# Reading a nanobody interface with PatD

The target is heterocyst frequency control protein PatD from Cyanophyceae: MLSRYQQRYQEFAQLLEGLQLQAANSVLAGGKLRQSVQQAQQFFGQQLLTLDSSDLSPVQEAQIRAYQTEISKQLQLLGMDVRFLQAARAQATATNRQTQLKSRIETLLSYCNTIVELA

The starting nanobody, numbered sequentially rather than by an antibody scheme: QVQLQESGGGLVQAGGSLRLSCAASGSISSFKYMDWDRQAPGKQRELVATINSLGVTQYADSVKGRFTISRDNAKNTVYLQMNSLKPEDTAVYYCNAIKSLGGGGEEEYWGQGTQVTVSS

Co-folded model of the target and the binder:
């Protein structure tokens, strides 16, 4: 049986995997990518940062809190990547931003999987 | 309705510096993003710098290391410090802001722009 931490972070991973697919096809995705990033940011703040930590050991809580700080930072940067990608006019600028956006999503998924293992 | 007014543009020699200001008619503390965009003659508008409500910043590759965006919530003003200016930085610079609406929507505001001209 999955813990509440495991269940919620697996749901978050599904949102991130959806973003990953959209990032691969972002030329066609208009404003949908921006909306999906906003959904991921809202889910993190409303559903993940609010999870009850009383069942975690002090070591688990400290490790998970450190990853939550990094996830929060990466989600802010992800929003900015999308703004630059949507505004890009030169192909080289668009390619660089798409690469950075894809890499950031992979980092977020790695942190998410680590939290699932720690909980 | 929030209004944005840019100032600080002008003529400067290459290698020089300018500081642009974007004054808002209301509080900027609730804005999700505040940006500087630019549009050179015959070119499309491009995003140059962005800052979020937490003070996290990002820049276009063409200006990274030379330009710095900052905000002063007390003065409801966003700044763009432009150093080591090049002729290719010549453009109209626009302030832009994104405000989150309660239902998850967004509202976008634009200033009228300020001209920056960099001579060689």
């Amino acid at each position: 049986m999955l813990s509440r931490y495991q269940q919620r972070y697996q749901e978050f991973a599904q949102l991130l995997e959806g973003l990953q697919l959209q990032a691969a096809n972002s030329v066609l995705a208009g404003g949908k990518l921006r909306q999906s990033v906003q959904q991921a940011q809202q889910f993190f703040g409303q559903q993940l940062l609010t999870l009850d930590s009383s069942d975690l050991s002090p070591v688990q809580e400290a490790q998970i809190r450190a990853y939550q700080t990094e996830i929060s930072k990466q989600l802010q940067l992800l929003g900015m990547d999308v703004r630059f990608l949507q505004a890009a006019r030169a192909q080289a600028t668009a390619t660089n931003r798409q690469t950075q956006l894809k890499s950031r999503i992979e980092t977020l998924l790695s942190y998410c999987n680590t939290i699932v293992e720690l909980a | 309705q929030v209004q944005l007014q840019e100032s600080g543009g002008g003529l400067v020699q290459a290698g020089g510096s300018l500081r642009l200001s974007c004054a808002a008619s209301g509080s900027i503390s609730s804005f999700k993003y505040m940006d500087w965009d630019r549009q050179a003659p015959g070119k499309q508008r491009e995003l140059v710098a962005t800052i979020n409500s937490l003070g996290v910043t990002q820049y276009a590759d063409s200006v990274k290391g030379r330009f710095t965006i900052s905000r002063d919530n007390a003065k409801n003003t966003v700044y763009l410090q432009m150093n080591s200016l090049k002729p290719e930085d010549t453009a109209v610079y626009y302030c832009n802001a994104i405000k989150s609406l309660g239902g998850g929507g967004e509202e976008e505001y634009w200033g009228q722009g300020t001209q920056v001209t960099v001579s060689s």

Nothing here is measured in a lab: the structures are computed, and each effect is judged from the predicted interface.

## CDR1 and CDR2 around the target's Met80

Q: What does Q58M do to the predicted strength of the complex?

A: It strengthens it. In the binder's CDR2, Gln58 lies against the target's Leu77 and Met80. Met58 keeps the target's Met80 and trades Leu77 for Asp81 and Phe84. A flexible, nonpolar side chain probably suits this methionine and aromatic ring better than a polar amide does. This candidate becomes the template, the best design so far, on which further changes are made.

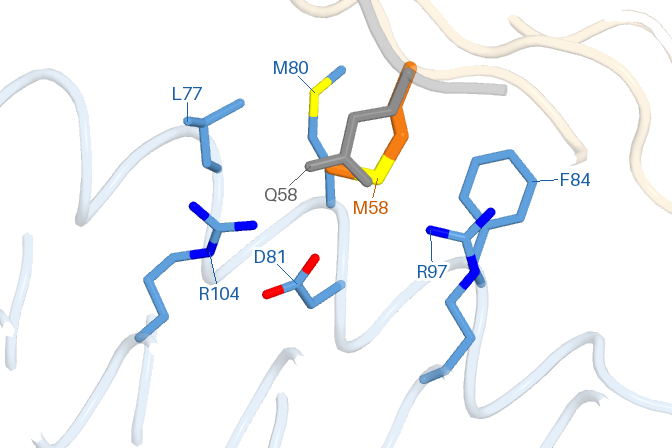
Q58M beside the target's Leu77, Met80, Asp81 and Phe84, with the old side chain gray, the new one orange and target residues blue. In every panel, a dashed line is a polar contact in that particular model; some don't hold up in repeat predictions, and the text doesn't count them.

Q: In which direction does Y33F/T50I push modelled binding?

A: Nowhere; it stays about level. In CDR1, Phe33 keeps the tyrosine's contacts with the target's Met80 and Arg83 and adds Gly79. In CDR2, Ile50 keeps the threonine's contacts with the target's Met80 and Phe84 and adds Arg83, which also gains a salt bridge to the binder's Glu108. The extra contacts bring no evident benefit, so the template is unchanged.

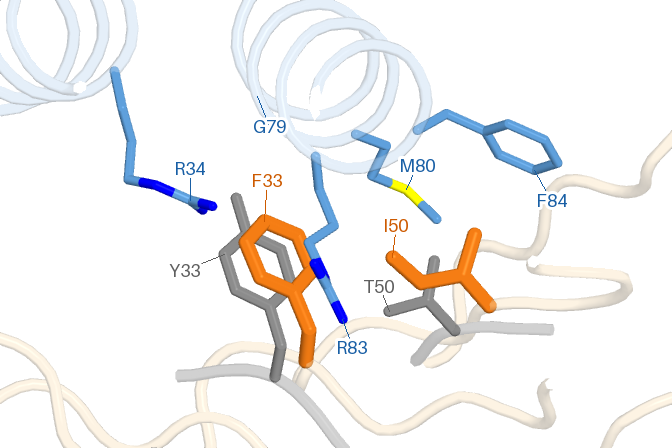
Y33F/T50I with the target's Gly79, Met80, Arg83 and Phe84.

Q: If we make V56L/G104A, do we lose predicted affinity?

A: No, we gain it. Val56 in CDR2 rests on the target's Met80, whereas the longer Leu56 reaches Lys73 and Gln76. In CDR3, Gly104 grazes the target's Gln38, and Ala104 has no stable partner. The binder's Met58 picks up the target's Arg97, while a few packing contacts elsewhere lapse. Leucine may fit well along the carbon stretches of lysine and glutamine, but neither change is tested alone. Both enter the template.

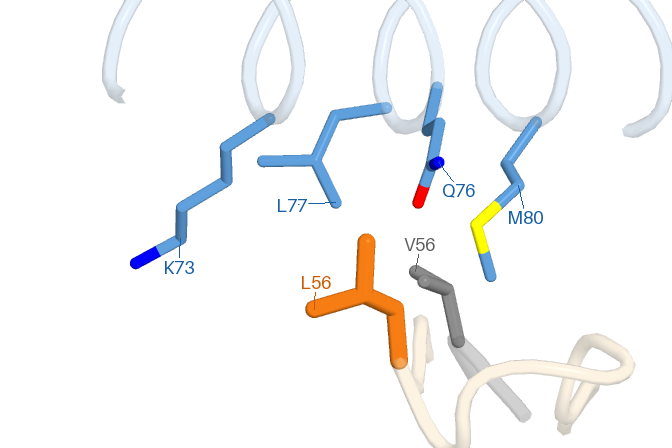
V56L with the target's Lys73, Gln76, Leu77 and Met80.

## The target's Arg97 and Arg34

Q: Is Y59G/I98N expected to enhance affinity or reduce it?

A: It is expected to do neither. Binder position 59, in CDR2, hydrogen-bonds to the target's Arg97 through its backbone, which glycine can do as well as tyrosine. Position 98, in CDR3, only brushes the target's Arg83 before and after. A few contacts appear elsewhere, including a salt bridge from the binder's Asp61 to the target's Arg97, but the template stays as it is.

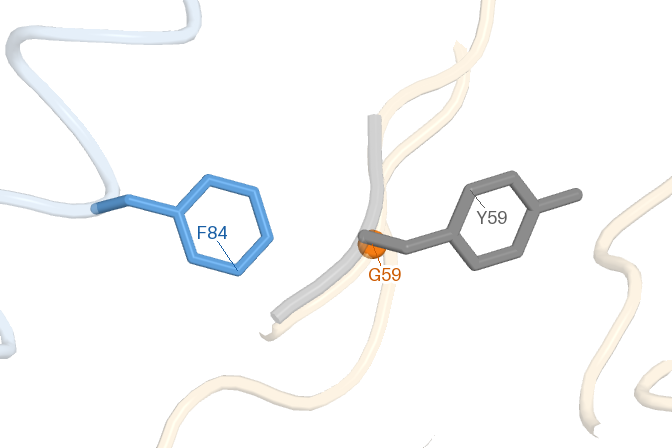
Y59G with the target's Phe84.

Q: What does E106D do to the computed strength of the complex?

A: Nothing notable. Glu106 in CDR3 forms a salt bridge with the target's Arg34. Aspartate has the same charge but is one carbon shorter, and it hardly reaches that arginine. The bridge apparently contributes little in this template, which retains Glu106.

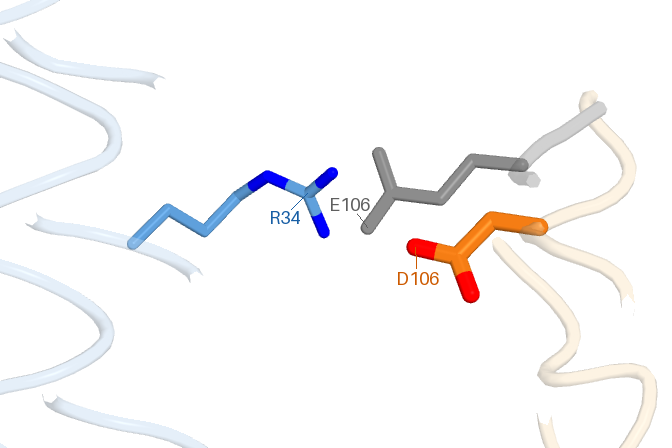
E106D with the target's Arg34.

## Polar contacts at the target's Gln76 and Arg83

Q: In which direction does N52S/G105R push predicted binding?

A: Upward. Asn52 in CDR2 only skims the target's Gln76 and Met80, while the smaller Ser52 sits against Gln76 and hydrogen-bonds to it. In CDR3, Gly105 has no lasting contact, and Arg105 just grazes the target's Gln38. The binder's Lys32 and Tyr33 gain hydrogen bonds to the target's Gln41, and Tyr33 another to the backbone of Gln76, although binder residues 47, 56 and 58 lose some packing. Serine may let the neighboring loops settle more closely, but its share cannot be separated from arginine's. Both changes are carried forward.

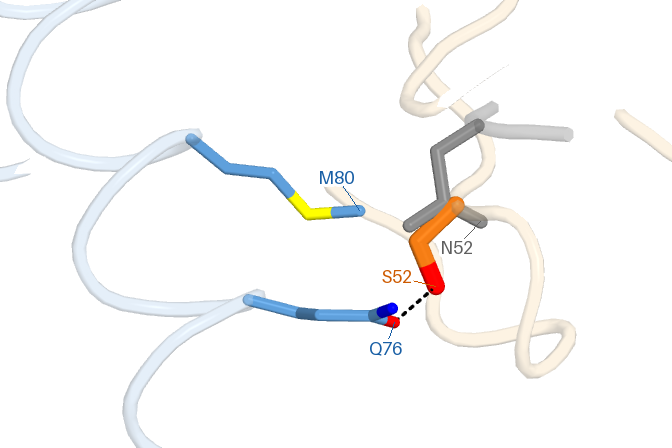
N52S with the target's Gln76 and Met80.

Q: If we make S52T/N96D, do we lose modelled affinity?

A: Yes, it falls. Thr52 keeps the hydrogen bond to the target's Gln76 and adds contact with Met80. In CDR3, Asp96 turns a faint contact with the target's Arg83 into a salt bridge. However, the binder's Tyr33 loses its hold on the target's Gln76, and the binder's Ala104 comes away from the target's Gln38. Either the added methyl group or the new charge might disturb its neighbors. The candidate is set aside.

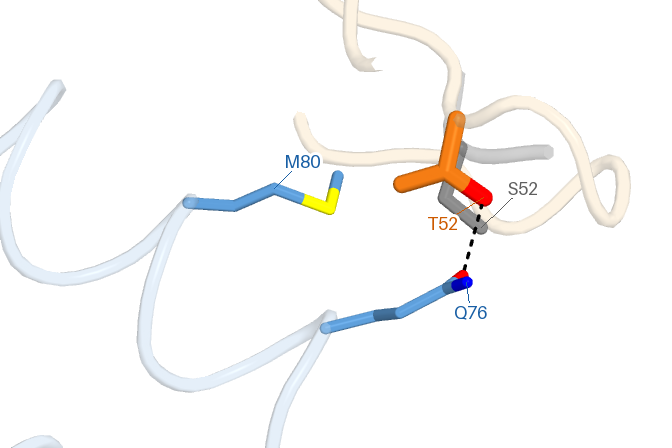
S52T with the target's Gln76 and Met80.

Q: Is D35N/G103A expected to be affinity-enhancing or affinity-reducing?

A: Neither is expected. Asp35 in CDR1 forms a salt bridge with the target's Arg83, which neutral Asn35 scarcely contacts. The binder's Glu106 pairs with that arginine instead, possibly compensating. In CDR3, position 103 goes from a glancing contact with the target's Gln42 to a backbone hydrogen bond. Neither change is kept.

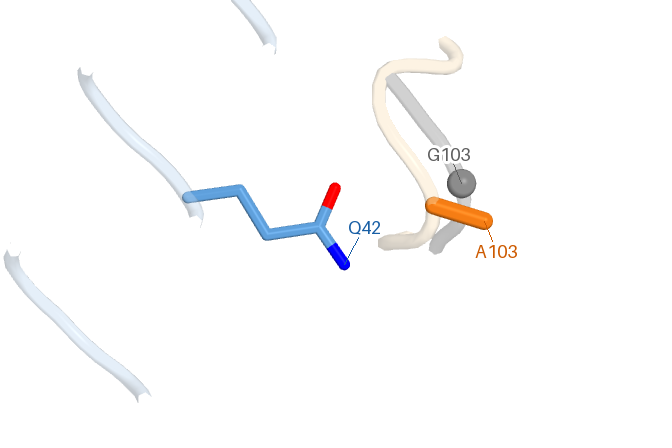
G103A with the target's Gln42.

## Packing along the target's Lys73 to Phe84

Q: What does L56K/I98N do to the predicted strength of the complex?

A: It weakens it greatly. Leu56 here lies against the target's Lys73 and Leu77, whereas Lys56 shifts to Leu77 and Met80. Ile98 now leans on the target's Arg83, while Asn98 only brushes Arg83 and Arg34. The binder's Ala104 also loses the target's Gln38. A positive charge near the target's Lys73 and its nonpolar neighbors is a plausible cause. I98N is tolerated in the earlier pairing, but there it has little packing to lose, so it may share the blame here. The template stands.

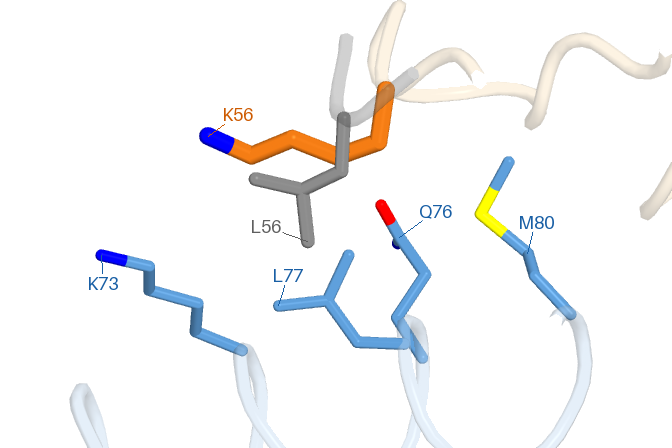
L56K with the target's Lys73, Gln76, Leu77 and Met80.

Q: In which direction does T50F push computed binding?

A: Sharply downward. Phe50 touches the target's Met80 and Phe84, as threonine does, and adds Arg83. That arginine loses its salt bridge to the binder's Asp35 and pairs with Glu106, while the binder's Tyr33 and Leu54 lose packing against the target's Gln76 and Lys73, respectively. Since isoleucine is tolerated here in an earlier candidate, the likely problem is the ring's bulk rather than its nonpolar character. Thr50 stays.

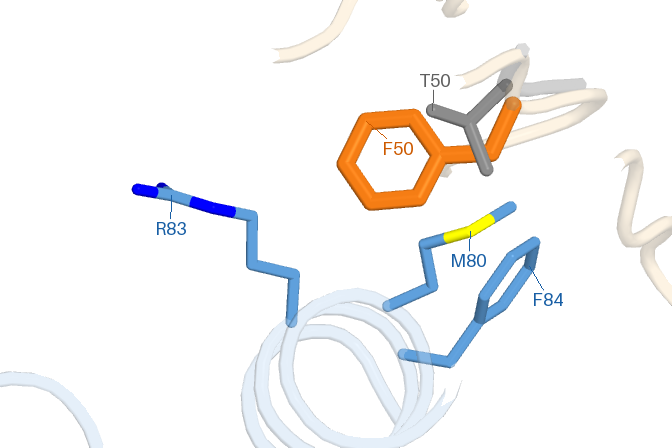
T50F with the target's Met80, Arg83 and Phe84.

Q: If we make Y33Q/L54S, do we lose predicted affinity?

A: Yes, it drops. Tyr33 spreads over the target's Gln76, Gly79, Met80 and Arg83 and hydrogen-bonds to Gln41 and the Gln76 backbone. Gln33 keeps only faint contact with the target's Met80 and Arg83. In CDR2, Ser54 replaces leucine's packing against the target's Lys73 and Gln76 with a hydrogen bond to Gln76. That glutamine gains contact with the binder's Leu56 but loses packing from Ser52 and a hydrogen bond from Ser53. Reduced packing may explain the drop, though it cannot be assigned to one change. Neither is adopted.

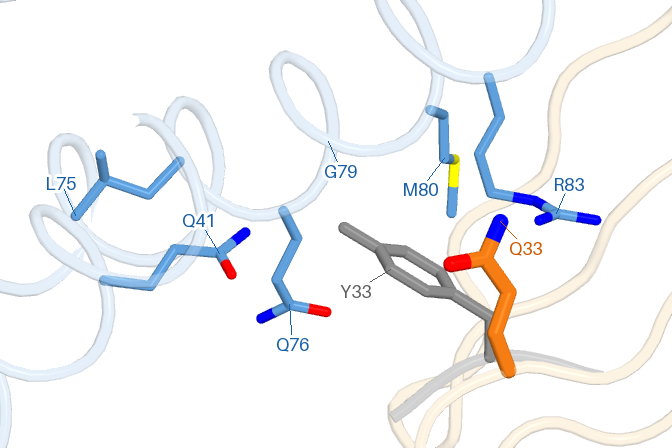
Y33Q with the target's Gln41, Gln76, Gly79, Met80 and Arg83.

## CDR3 and the loops facing the target's Gln76

Q: Is S100A expected to raise affinity or lower it?

A: It is expected to leave it much the same. Neither serine nor alanine at this CDR3 position makes a persistent contact with the target, so the hydroxyl seems dispensable. The binder's Tyr33 loses its packing against the target's Gln76 without evident cost. The template keeps Ser100.

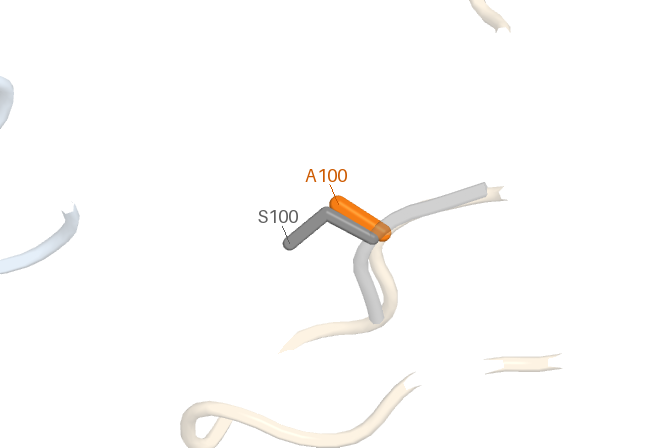
S100A, with no target residue near enough to be drawn.

Q: What does S53N/I98T do to the modelled strength of the complex?

A: Nothing of note. Asn53 in CDR2 preserves serine's hydrogen bond to the target's Gln76. Thr98 exchanges isoleucine's packing against the target's Arg83 for a hydrogen bond, plausibly an even trade, since arginine offers both a carbon chain and a polar tip. The binder's framework Gln44 gains contact with the target's Arg89, while binder residues 33 and 54 lose some packing. The template is unchanged.

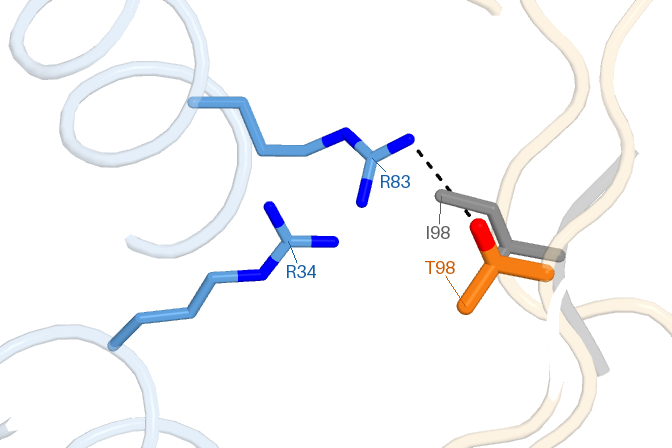
I98T with the target's Arg34 and Arg83.

Q: In which direction does L54T/G102P push predicted binding?

A: Upward. Thr54 gives up leucine's packing against the target's Lys73 and Gln76 and hydrogen-bonds to Gln76. That glutamine gains packing from the binder's Leu56 and loses its bond to Ser53. In CDR3, Pro102 only grazes the target's Gln42, as glycine does. Ser54 makes the same hydrogen bond in a candidate that fares worse, so the bond alone is no guarantee. Threonine's branched shape or proline's stiffening of the loop may help, and both changes join the template.

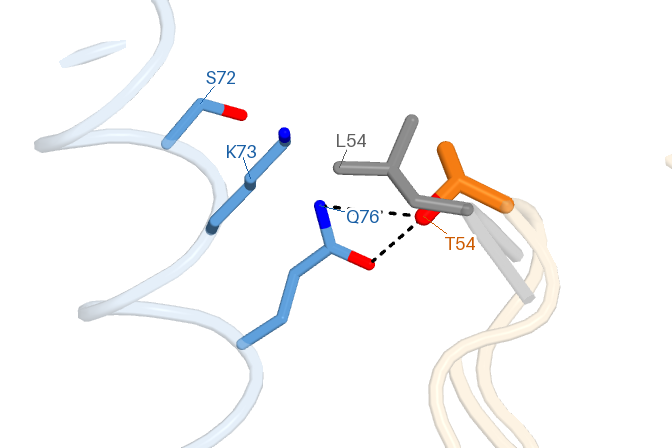
L54T with the target's Ser72, Lys73 and Gln76.

Q: If we make G103R, do we lose computed affinity?

A: No, it is about the same. Gly103 in CDR3 lightly touches the target's Gln42, and Arg103 adds only a similarly faint contact with Gln35. There seems to be room for a long, charged side chain but no firm partner for it. Gly103 remains.

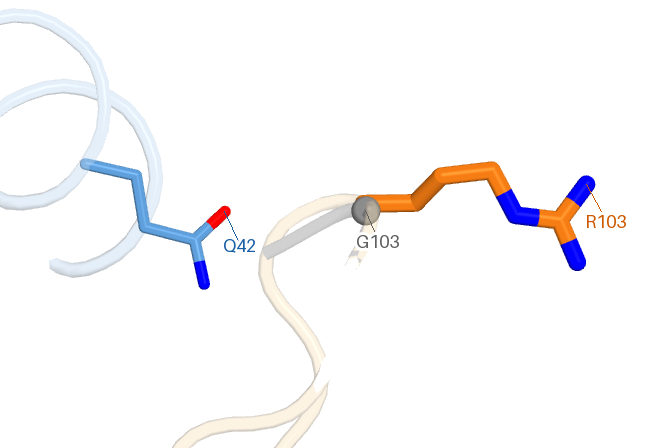
G103R with the target's Gln42.

Q: Is Y33S expected to be affinity-enhancing or affinity-reducing?

A: It is expected to be neither. Tyrosine's hydrogen bonds to the target's Gln41 and Gln76 disappear, along with its packing against Gln76, Gly79, Met80 and Arg83. Ser33 instead hydrogen-bonds to the target's Arg83. The contacts do not explain why so large a loss costs so little, and the result cautions against blaming the missing ring alone for Y33Q/L54S. The template keeps Tyr33.

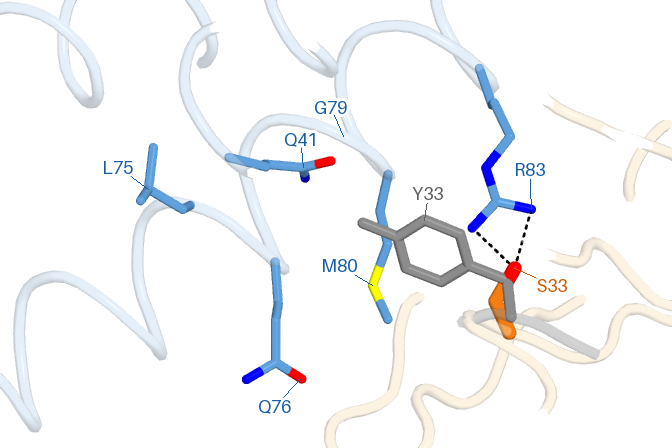
Y33S with the target's Gln41, Gln76, Gly79, Met80 and Arg83.

## The whole interface

The best design overall carries N52S/L54T/V56L/Q58M/G102P/G104A/G105R. It is predicted to bind far better than the starting nanobody, and its interface is modelled with confidence.

Its sequence is: QVQLQESGGGLVQAGGSLRLSCAASGSISSFKYMDWDRQAPGKQRELVATISSTGLTMYADSVKGRFTISRDNAKNTVYLQMNSLKPEDTAVYYCNAIKSLPGAREEEYWGQGTQVTVSS

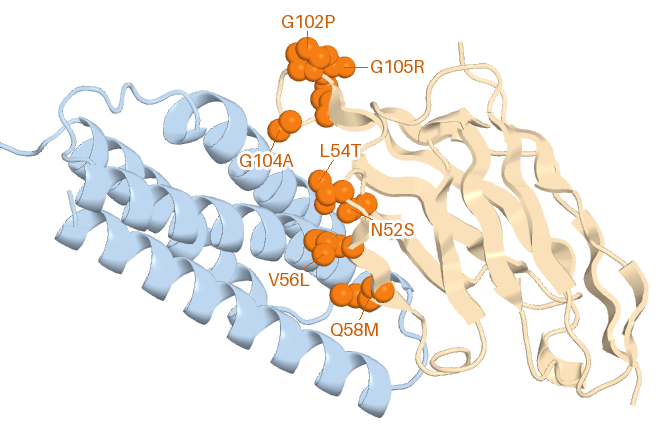
The final complex, with the target pale blue, the binder pale orange and the side chains that differ from the start as orange spheres.

The predictions favor a binder whose CDR2 lays nonpolar side chains along the target's helix from Lys73 to Phe84. Methionine at binder position 58, against the target's Met80, Asp81 and Phe84, is the only gain traced to a single change. Leucine at 56 covers the target's Lys73, Gln76 and Leu77, and small hydroxyl side chains, serine at 52 and threonine at 54, hydrogen-bond to Gln76. Each of these three arrives with a CDR3 change, so their individual value is less certain.

Around this core, the binder's Tyr33, Leu47 and Thr50 cover the patch formed by the target's Met80, Arg83 and Phe84. Acidic binder residues meet the target's arginines: Asp35 pairs with Arg83, Asp61 with Arg97, and Glu106 and Glu108 with Arg34. Not every contact is essential, since the binder tolerates serine at 33 and aspartate at 106, as well as changes at the loosely engaged positions 100 and 103.

The predictions argue most clearly against a bulky ring at binder position 50. They also disfavor the pairs L56K/I98N, S52T/N96D and Y33Q/L54S. Overall, they favor keeping position 50 compact, 56 and 58 nonpolar, and 52 and 54 small and able to hydrogen-bond.